Student: The target is a DUF2750 domain-containing protein from Bacteroidota: MKITNKEIEAVSQLEAFQRYEYFIKRVADSEKMYTLVDENGTFAIADIENSAVLSVWSASEFAEENVVDEWRSFSVKEITLEEFEEEIIDMIEKNNWVMNVFSIKGKSGFIVDINEFAKDLSIEMQKYH

The starting nanobody, numbered sequentially rather than by an antibody scheme, is: QVQLVESGGGSVQAGGSLRLSCAASGNTFSIRAVGWFRQAPGKEREGVAALRTGSGTTYYADSVKGRFTVSLDNAKNTVYLQMNSLKPEDTALYYCAAVFLQGPSKALRADKYQYWGQGTQVTVSA

The predicted pose of the binder on its target:
């Protein structure tokens, strides 16, 4: 789904938890999320308060806003919920990564562990059916 | 809101067979995996078998491989556990559980499951 510049501006003004709620709703509907990878397909992992974090966004436009500074050589990768389940969850758990949901320039996203993330998304998915 | 109802439990002699059913109702589209768990008196709840509803991939505890088979009937929204060659040590309260998001390596981890049935008793006598 393509989003407008007006939507990007409006969502970017929200606080981290509000951006997280927006993310959960969008992903429950689209069944897709976006992250950053290097040229080898390796996920961009940051260190926040001694936790390794995997950053995700609800749309490619939001992820692209973060292809700057230390990440300027990275590209946006789409992850379907199926791929997330089959491949990424195990990787997150094996590496003890935490989710960094919807960071924006100058501010981290909402930090949440994979169990809480999965629970929140499951609850939202129920609303669509 | 997903509801799970187990049935099919009972008493059998060692070597016998039972088939457990887990009927799911409510928002079943949110379910991507169903697992069977069991708890014997004085023991921790343990994963027995699990099935991913989309791919049909199955997982089994080593103690039941070759004896138990998990399967799905999409038309009835029902998952089955066929238990053959039963042993006294299979005696337990058996639970059906469901989850939306789960990685393959944790398919038999009870703490990864979100929705639970009430359980059905299986008793295997010598």
């Amino acid at each position: 789904m393509k989003i407008t510049n007006k939507e990007i501006e409006a969502v970017s003004q929200l606080e981290a938890f509000q951006r997280y709620e927006y993310f959960i709703k969008r992903v429950a509907d689209s069944e897709k999320m976006y992250t950053l990878v290097d040229e080898n397909g390796t996920f961009a992992i940051a260190d926040i308060e001694n936790s390794a974090v995997l950053s995700v966004w609800s749309a490619s436009e939001f992820a692209e806003e973060n292809v700057v500074d230390e990440w300027r050589s990275f590209s946006v990768k789409e992850i379907t919920l199926e791929e997330f389940e089959e491949e990424i969850i195990d990787m997150i758990e094996k590496n003890n990564w935490v989710m960094n949901v919807f960071s924006i320039k100058g501010k981290s996203g909402f930090i949440v562990d994979i169990n809480e993330f999965a629970k929140d998304l499951s609850i939202e998915m129920q609303k669509y059916h | 809101q997903v509801q799970l109802v187990e049935s099919g439990g009972g008493s059998v002699q060692a070597g016998g067979s039972l088939r457990l059913s887990c009927a799911a109702s409510g928002n079943t589209f949110s379910i991507r995996a169903v697992g069977w768990f069991r708890q014997a008196p004085g023991k921790e709840r343990e994963g027995v078998a699990a099935l991913r509803t989309g791919s049909g991939t199955t997982y089994y505890a080593d103690s039941v491989k070759g004896r138990f088979t998990v399967s799905l009937d999409n038309a009835k929204n029902t998952v089955y556990l066929q238990m053959n060659s039963l042993k006294p040590e299979d005696t337990a309260l058996y639970y059906c559980a469901a989850v939306f998001l789960q990685g393959p390596s944790k398919a038999l981890r009870a703490d990864k499951y979100q929705y639970w049935g009430q359980g059905t008793q299986v008793t295997v006598s010598a």

Tutor: Every structure and effect on binding here is a computer prediction, not a measurement.

Student: What happens to affinity with valine in place of the binder's Arg32?

Tutor: Predicted affinity falls. In CDR1, Arg32 forms salt bridges with the target's Glu31 and Glu85. Valine is short and uncharged, which probably explains why the variant has no reliable placement on the target.

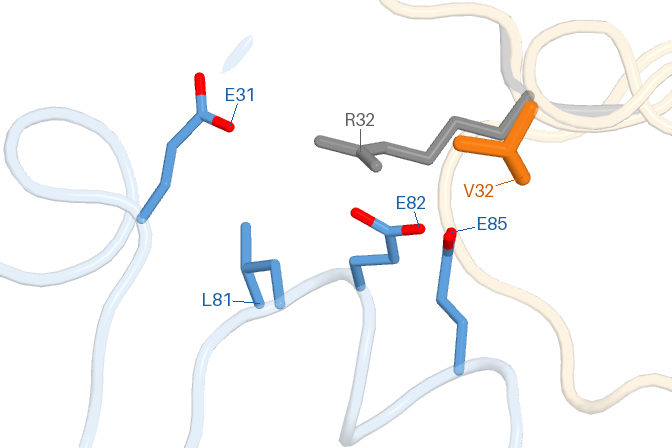
Valine in place of Arg32, overlaid on the earlier pose near target Glu31, Glu82 and Glu85, with the old side chain gray, the new orange and target residues blue. Dashes in these pictures mark polar contacts in a single prediction; the discussion ignores those that don't recur across predictions.

Student: Does threonine in place of Ser30 make a better binder?

Tutor: Yes, by prediction, and it becomes the running best. Serine at this CDR1 position only grazes the target's Gln126, whereas threonine rests against Met125 and Gln126, plausibly thanks to its extra methyl group.

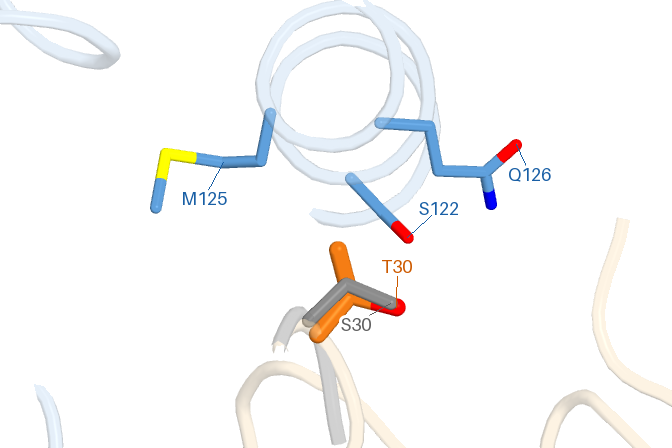
Threonine in place of Ser30, beside target Ser122, Met125 and Gln126.

Student: Where does aspartate in place of Ser105 land relative to the running best?

Tutor: Far below it in predicted binding, with no dependable pose. In CDR3, Ser105 hydrogen-bonds to the target's Asp90 through both backbone and side chain. Trading its hydroxyl for a negative charge beside that acid appears costly in this design.

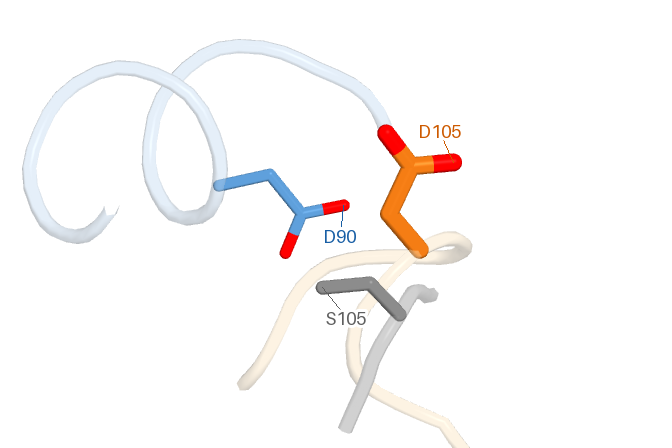
Aspartate in place of Ser105, with target Asp90.

Student: Does binding go down with tyrosine in place of Phe29, glutamate in place of Arg32 and leucine in place of Phe100?

Tutor: Yes, predicted binding drops sharply, and the pose becomes uncertain. Phe29 lies against the target's Met125, Gln126 and His129, Arg32 pairs with its Glu85, and Phe100 in CDR3 nestles among its Leu81, Leu121, Ser122 and Met125. Charge reversal and a smaller hydrophobic side chain could both hurt, but no mutation can be singled out.

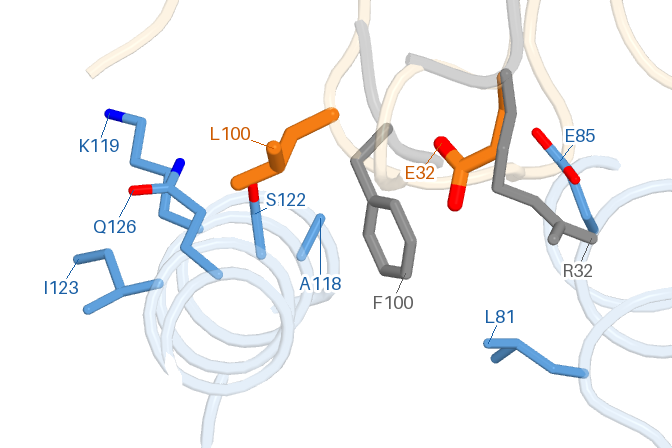
Leucine in place of Phe100 and glutamate in place of Arg32, overlaid on the earlier pose near target Leu81, Glu85 and Ser122.

Student: Would binding stay the same with tryptophan in place of Arg52, asparagine in place of Ser105 and glutamate in place of Tyr115?

Tutor: No, it is expected to decrease greatly, and no convincing complex emerges. The mutations remove the CDR2 arginine that bridges to target Glu85 and Glu86, along with the hydroxyls that bond to target Asp90 and Gln126. Any of these losses might contribute.

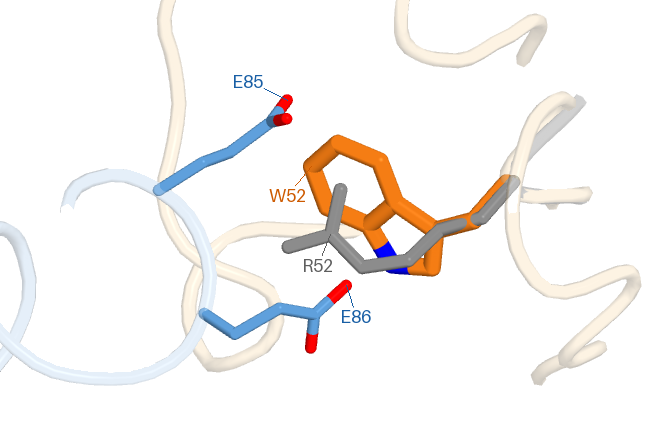
Tryptophan in place of Arg52, overlaid on the earlier pose near target Glu85 and Glu86.

Student: If we put arginine in place of Phe100, do we lose affinity?

Tutor: Yes, computed affinity falls steeply, leaving no trustworthy pose. The phenylalanine ring covers a largely nonpolar patch around the target's Leu81, Leu121 and Met125, where burying a charge is probably unfavorable.

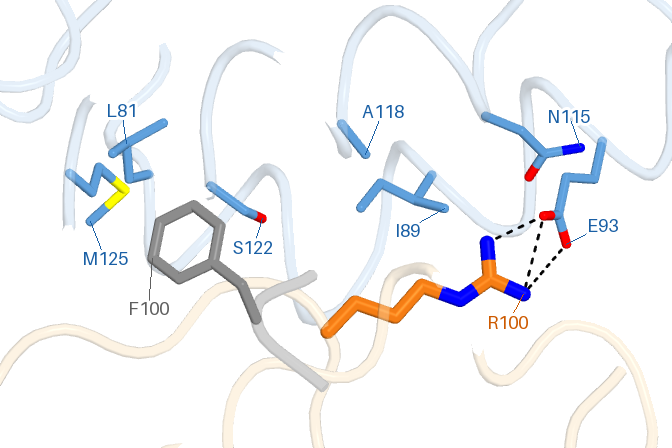
Arginine in place of Phe100, with target Leu81, Ala118, Ser122 and Met125.

Student: What happens to affinity with glycine in place of Ser105?

Tutor: It is predicted to fall a long way, and the binder's position becomes unclear. Glycine has no side chain to bond with the target's Asp90, and it may also loosen the loop.

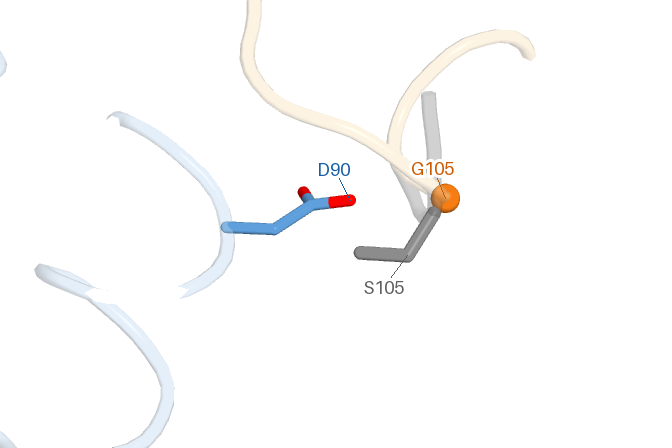
Glycine in place of Ser105, overlaid on the earlier pose near target Asp90.

Student: Does asparagine in place of Ser105, on its own, improve the binder?

Tutor: No, it is modelled as far worse, without a reliable pose. Asparagine can donate hydrogen bonds, but perhaps cannot match the fit of serine's short hydroxyl against the target's Asp90.

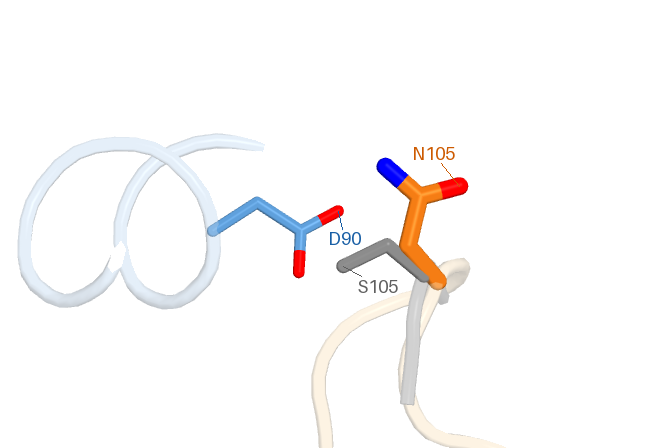
Asparagine in place of Ser105, overlaid on the earlier pose near target Asp90.

Student: Where does a variant land with proline in place of Arg52, isoleucine in place of Pro104 and phenylalanine in place of Tyr115?

Tutor: Far below the running best, in a prediction that gives no clear placement. It gives up arginine's salt bridges to target Glu85 and Glu86, proline's fit against target Glu86 and tyrosine's hydrogen bond to target Gln126. Adding and removing prolines could also reshape CDR2 and CDR3, but these causes cannot be separated.

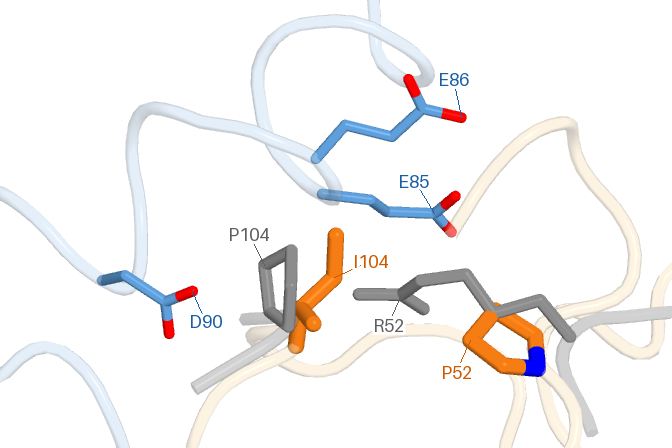
Isoleucine in place of Pro104 and proline in place of Arg52, with target Glu85, Glu86 and Asp90.

Student: Does binding go down with glycine in place of Thr30, leucine in place of Gln102 and alanine in place of Pro104?

Tutor: No, predicted binding stays about level, so the running best is unchanged. Glycine loses threonine's packing on target Met125 and Gln126, while leucine keeps glutamine's backbone hydrogen bond to target Glu85. Alanine still touches the target's Glu86 and adds backbone hydrogen bonds to its Glu85 and Asp90, so gains and losses may cancel.

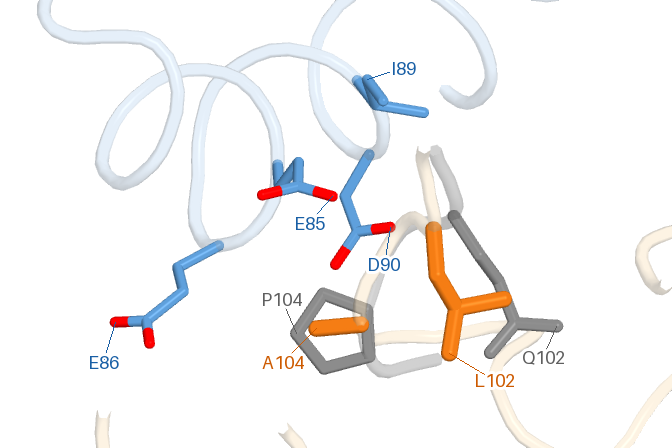
Alanine in place of Pro104 and leucine in place of Gln102, with target Glu85, Glu86, Ile89 and Asp90.

Student: If tyrosine in place of Phe29 were the only difference, would binding remain the same?

Tutor: No, it is predicted to increase, and this mutation is carried forward. The CDR1 ring still meets the target's Met125 and His129, though no longer Gln126, and it gains a hydrogen bond to target Glu31, presumably through the new hydroxyl. The binder's Arg32 also picks up a salt bridge to that glutamate.

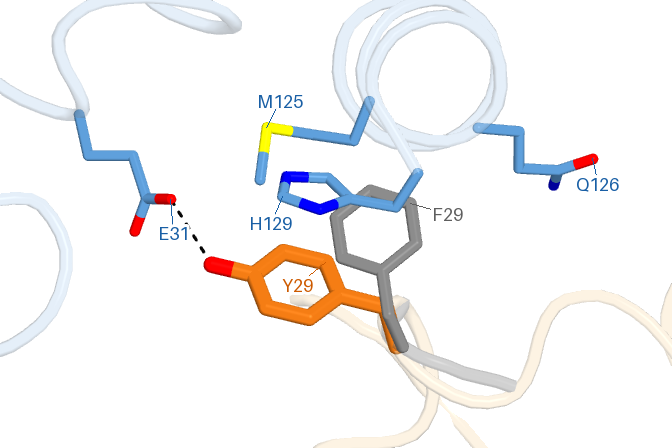
Tyrosine in place of Phe29, with target Glu31, Met125, Gln126 and His129.

Student: Do we lose affinity with lysine in place of Ser55?

Tutor: No, computed affinity is roughly kept, but the mutation is not adopted. This CDR2 serine only brushes the target's Glu86, and lysine merely skims its Glu82 and Glu86 without forming a salt bridge.

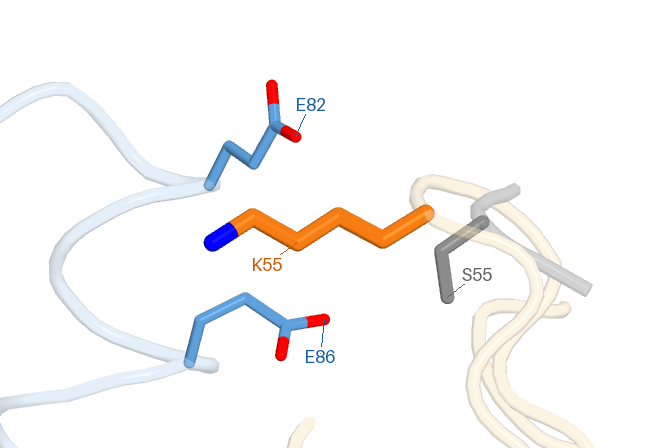
Lysine in place of Ser55, with target Glu82 and Glu86.

Student: What happens to affinity with arginine in place of Gly103?

Tutor: Predicted affinity plunges, and no credible pose remains. This CDR3 glycine lightly touches the target's Glu85, Ile89 and Asp90. Such faint contacts do not explain the loss, although the loop may need glycine's small size or flexibility.

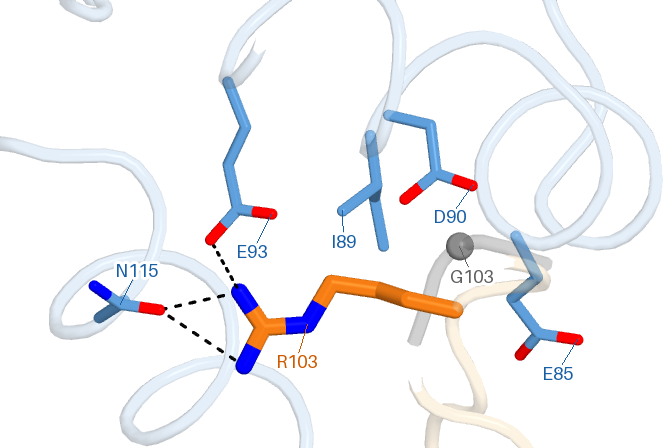
Arginine in place of Gly103, with target Glu85, Ile89, Asp90 and Glu93.

Student: Is the binder better with arginine in place of Gly54, lysine in place of Ser55 and aspartate in place of Ser105?

Tutor: Yes, it is predicted to be, and all three join the running best. Arg54, like the glycine before it, makes no lasting contact, while Lys55 now leans on target Glu86. Asp105 keeps the backbone hydrogen bond to target Asp90 and sits against it despite their like charges.

Earlier, aspartate alone is strongly disfavored and lysine alone is neutral, so context matters. The added positive charges may offset the acid, or the binder's Tyr29 may steady the complex, but the contacts do not settle this.

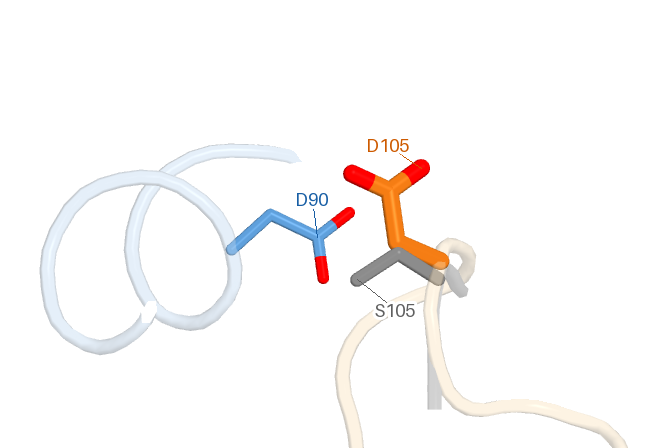
Aspartate in place of Ser105, with target Asp90.

Student: Where does valine in place of Gln102 land relative to the running best?

Tutor: Far above it in predicted binding, so it is kept. Both residues only graze the target's Glu85 and Ile89, so direct contact does not explain the gain. Elsewhere, binder Arg32 gains a salt bridge to target Glu82 while losing its packing on Glu85, and binder Phe100 reaches target Ala118. The branched valine may favor a CDR3 shape that seats these residues better.

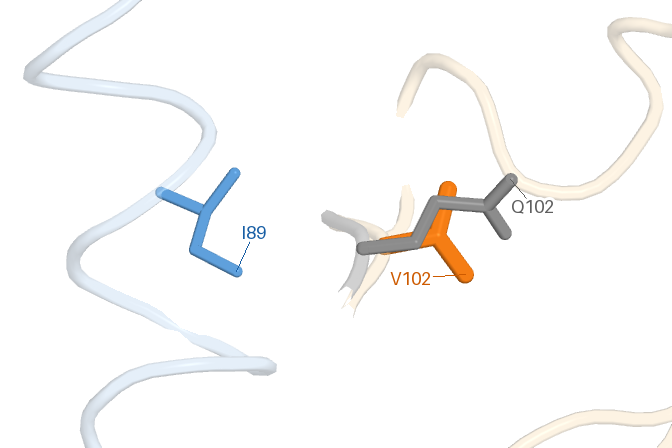
Valine in place of Gln102, with target Ile89.

Student: Which design is best overall?

Tutor: That variant, which has a confidently modelled interface and is predicted to bind far better than the start. It carries Tyr29, Thr30, Arg54, Lys55, Val102 and Asp105: QVQLVESGGGSVQAGGSLRLSCAASGNTYTIRAVGWFRQAPGKEREGVAALRTRKGTTYYADSVKGRFTVSLDNAKNTVYLQMNSLKPEDTALYYCAAVFLVGPDKALRADKYQYWGQGTQVTVSA

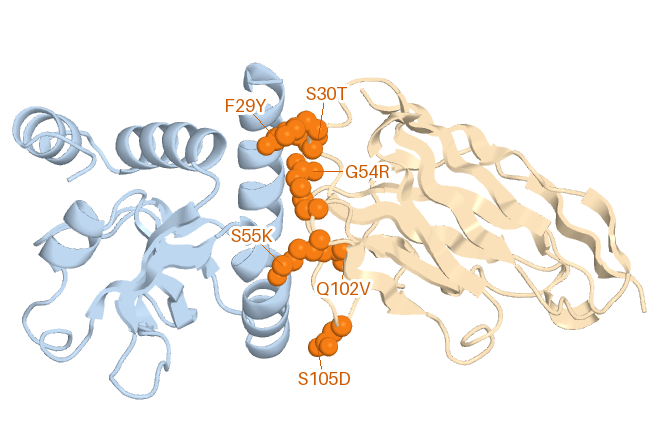
The whole final complex, with the target pale blue, the binder pale orange and side chains that differ from the start as orange spheres.

Student: What does this target want from a binder?

Tutor: The predictions favor a hydrophobic center flanked by positive charges. The binder's Phe100 and Leu101 cover the target's helical patch of Leu81, Phe84, Ala118, Leu121 and Met125. The binder's Arg32, Arg52 and Lys55 pair with acids among target Glu31, Glu82, Glu85 and Glu86, while binder Lys106 and Lys112 meet target Glu93.

On the binder, they also favor tyrosine at 29 for packing and hydrogen bonding, threonine at 30, valine at 102 and glycine at 103. They disfavor removing the charge at 32 or putting arginine at 100 or 103. At 105, serine beats every lone replacement tried, and aspartate is favored only in a design that also carries Tyr29, Arg54 and Lys55.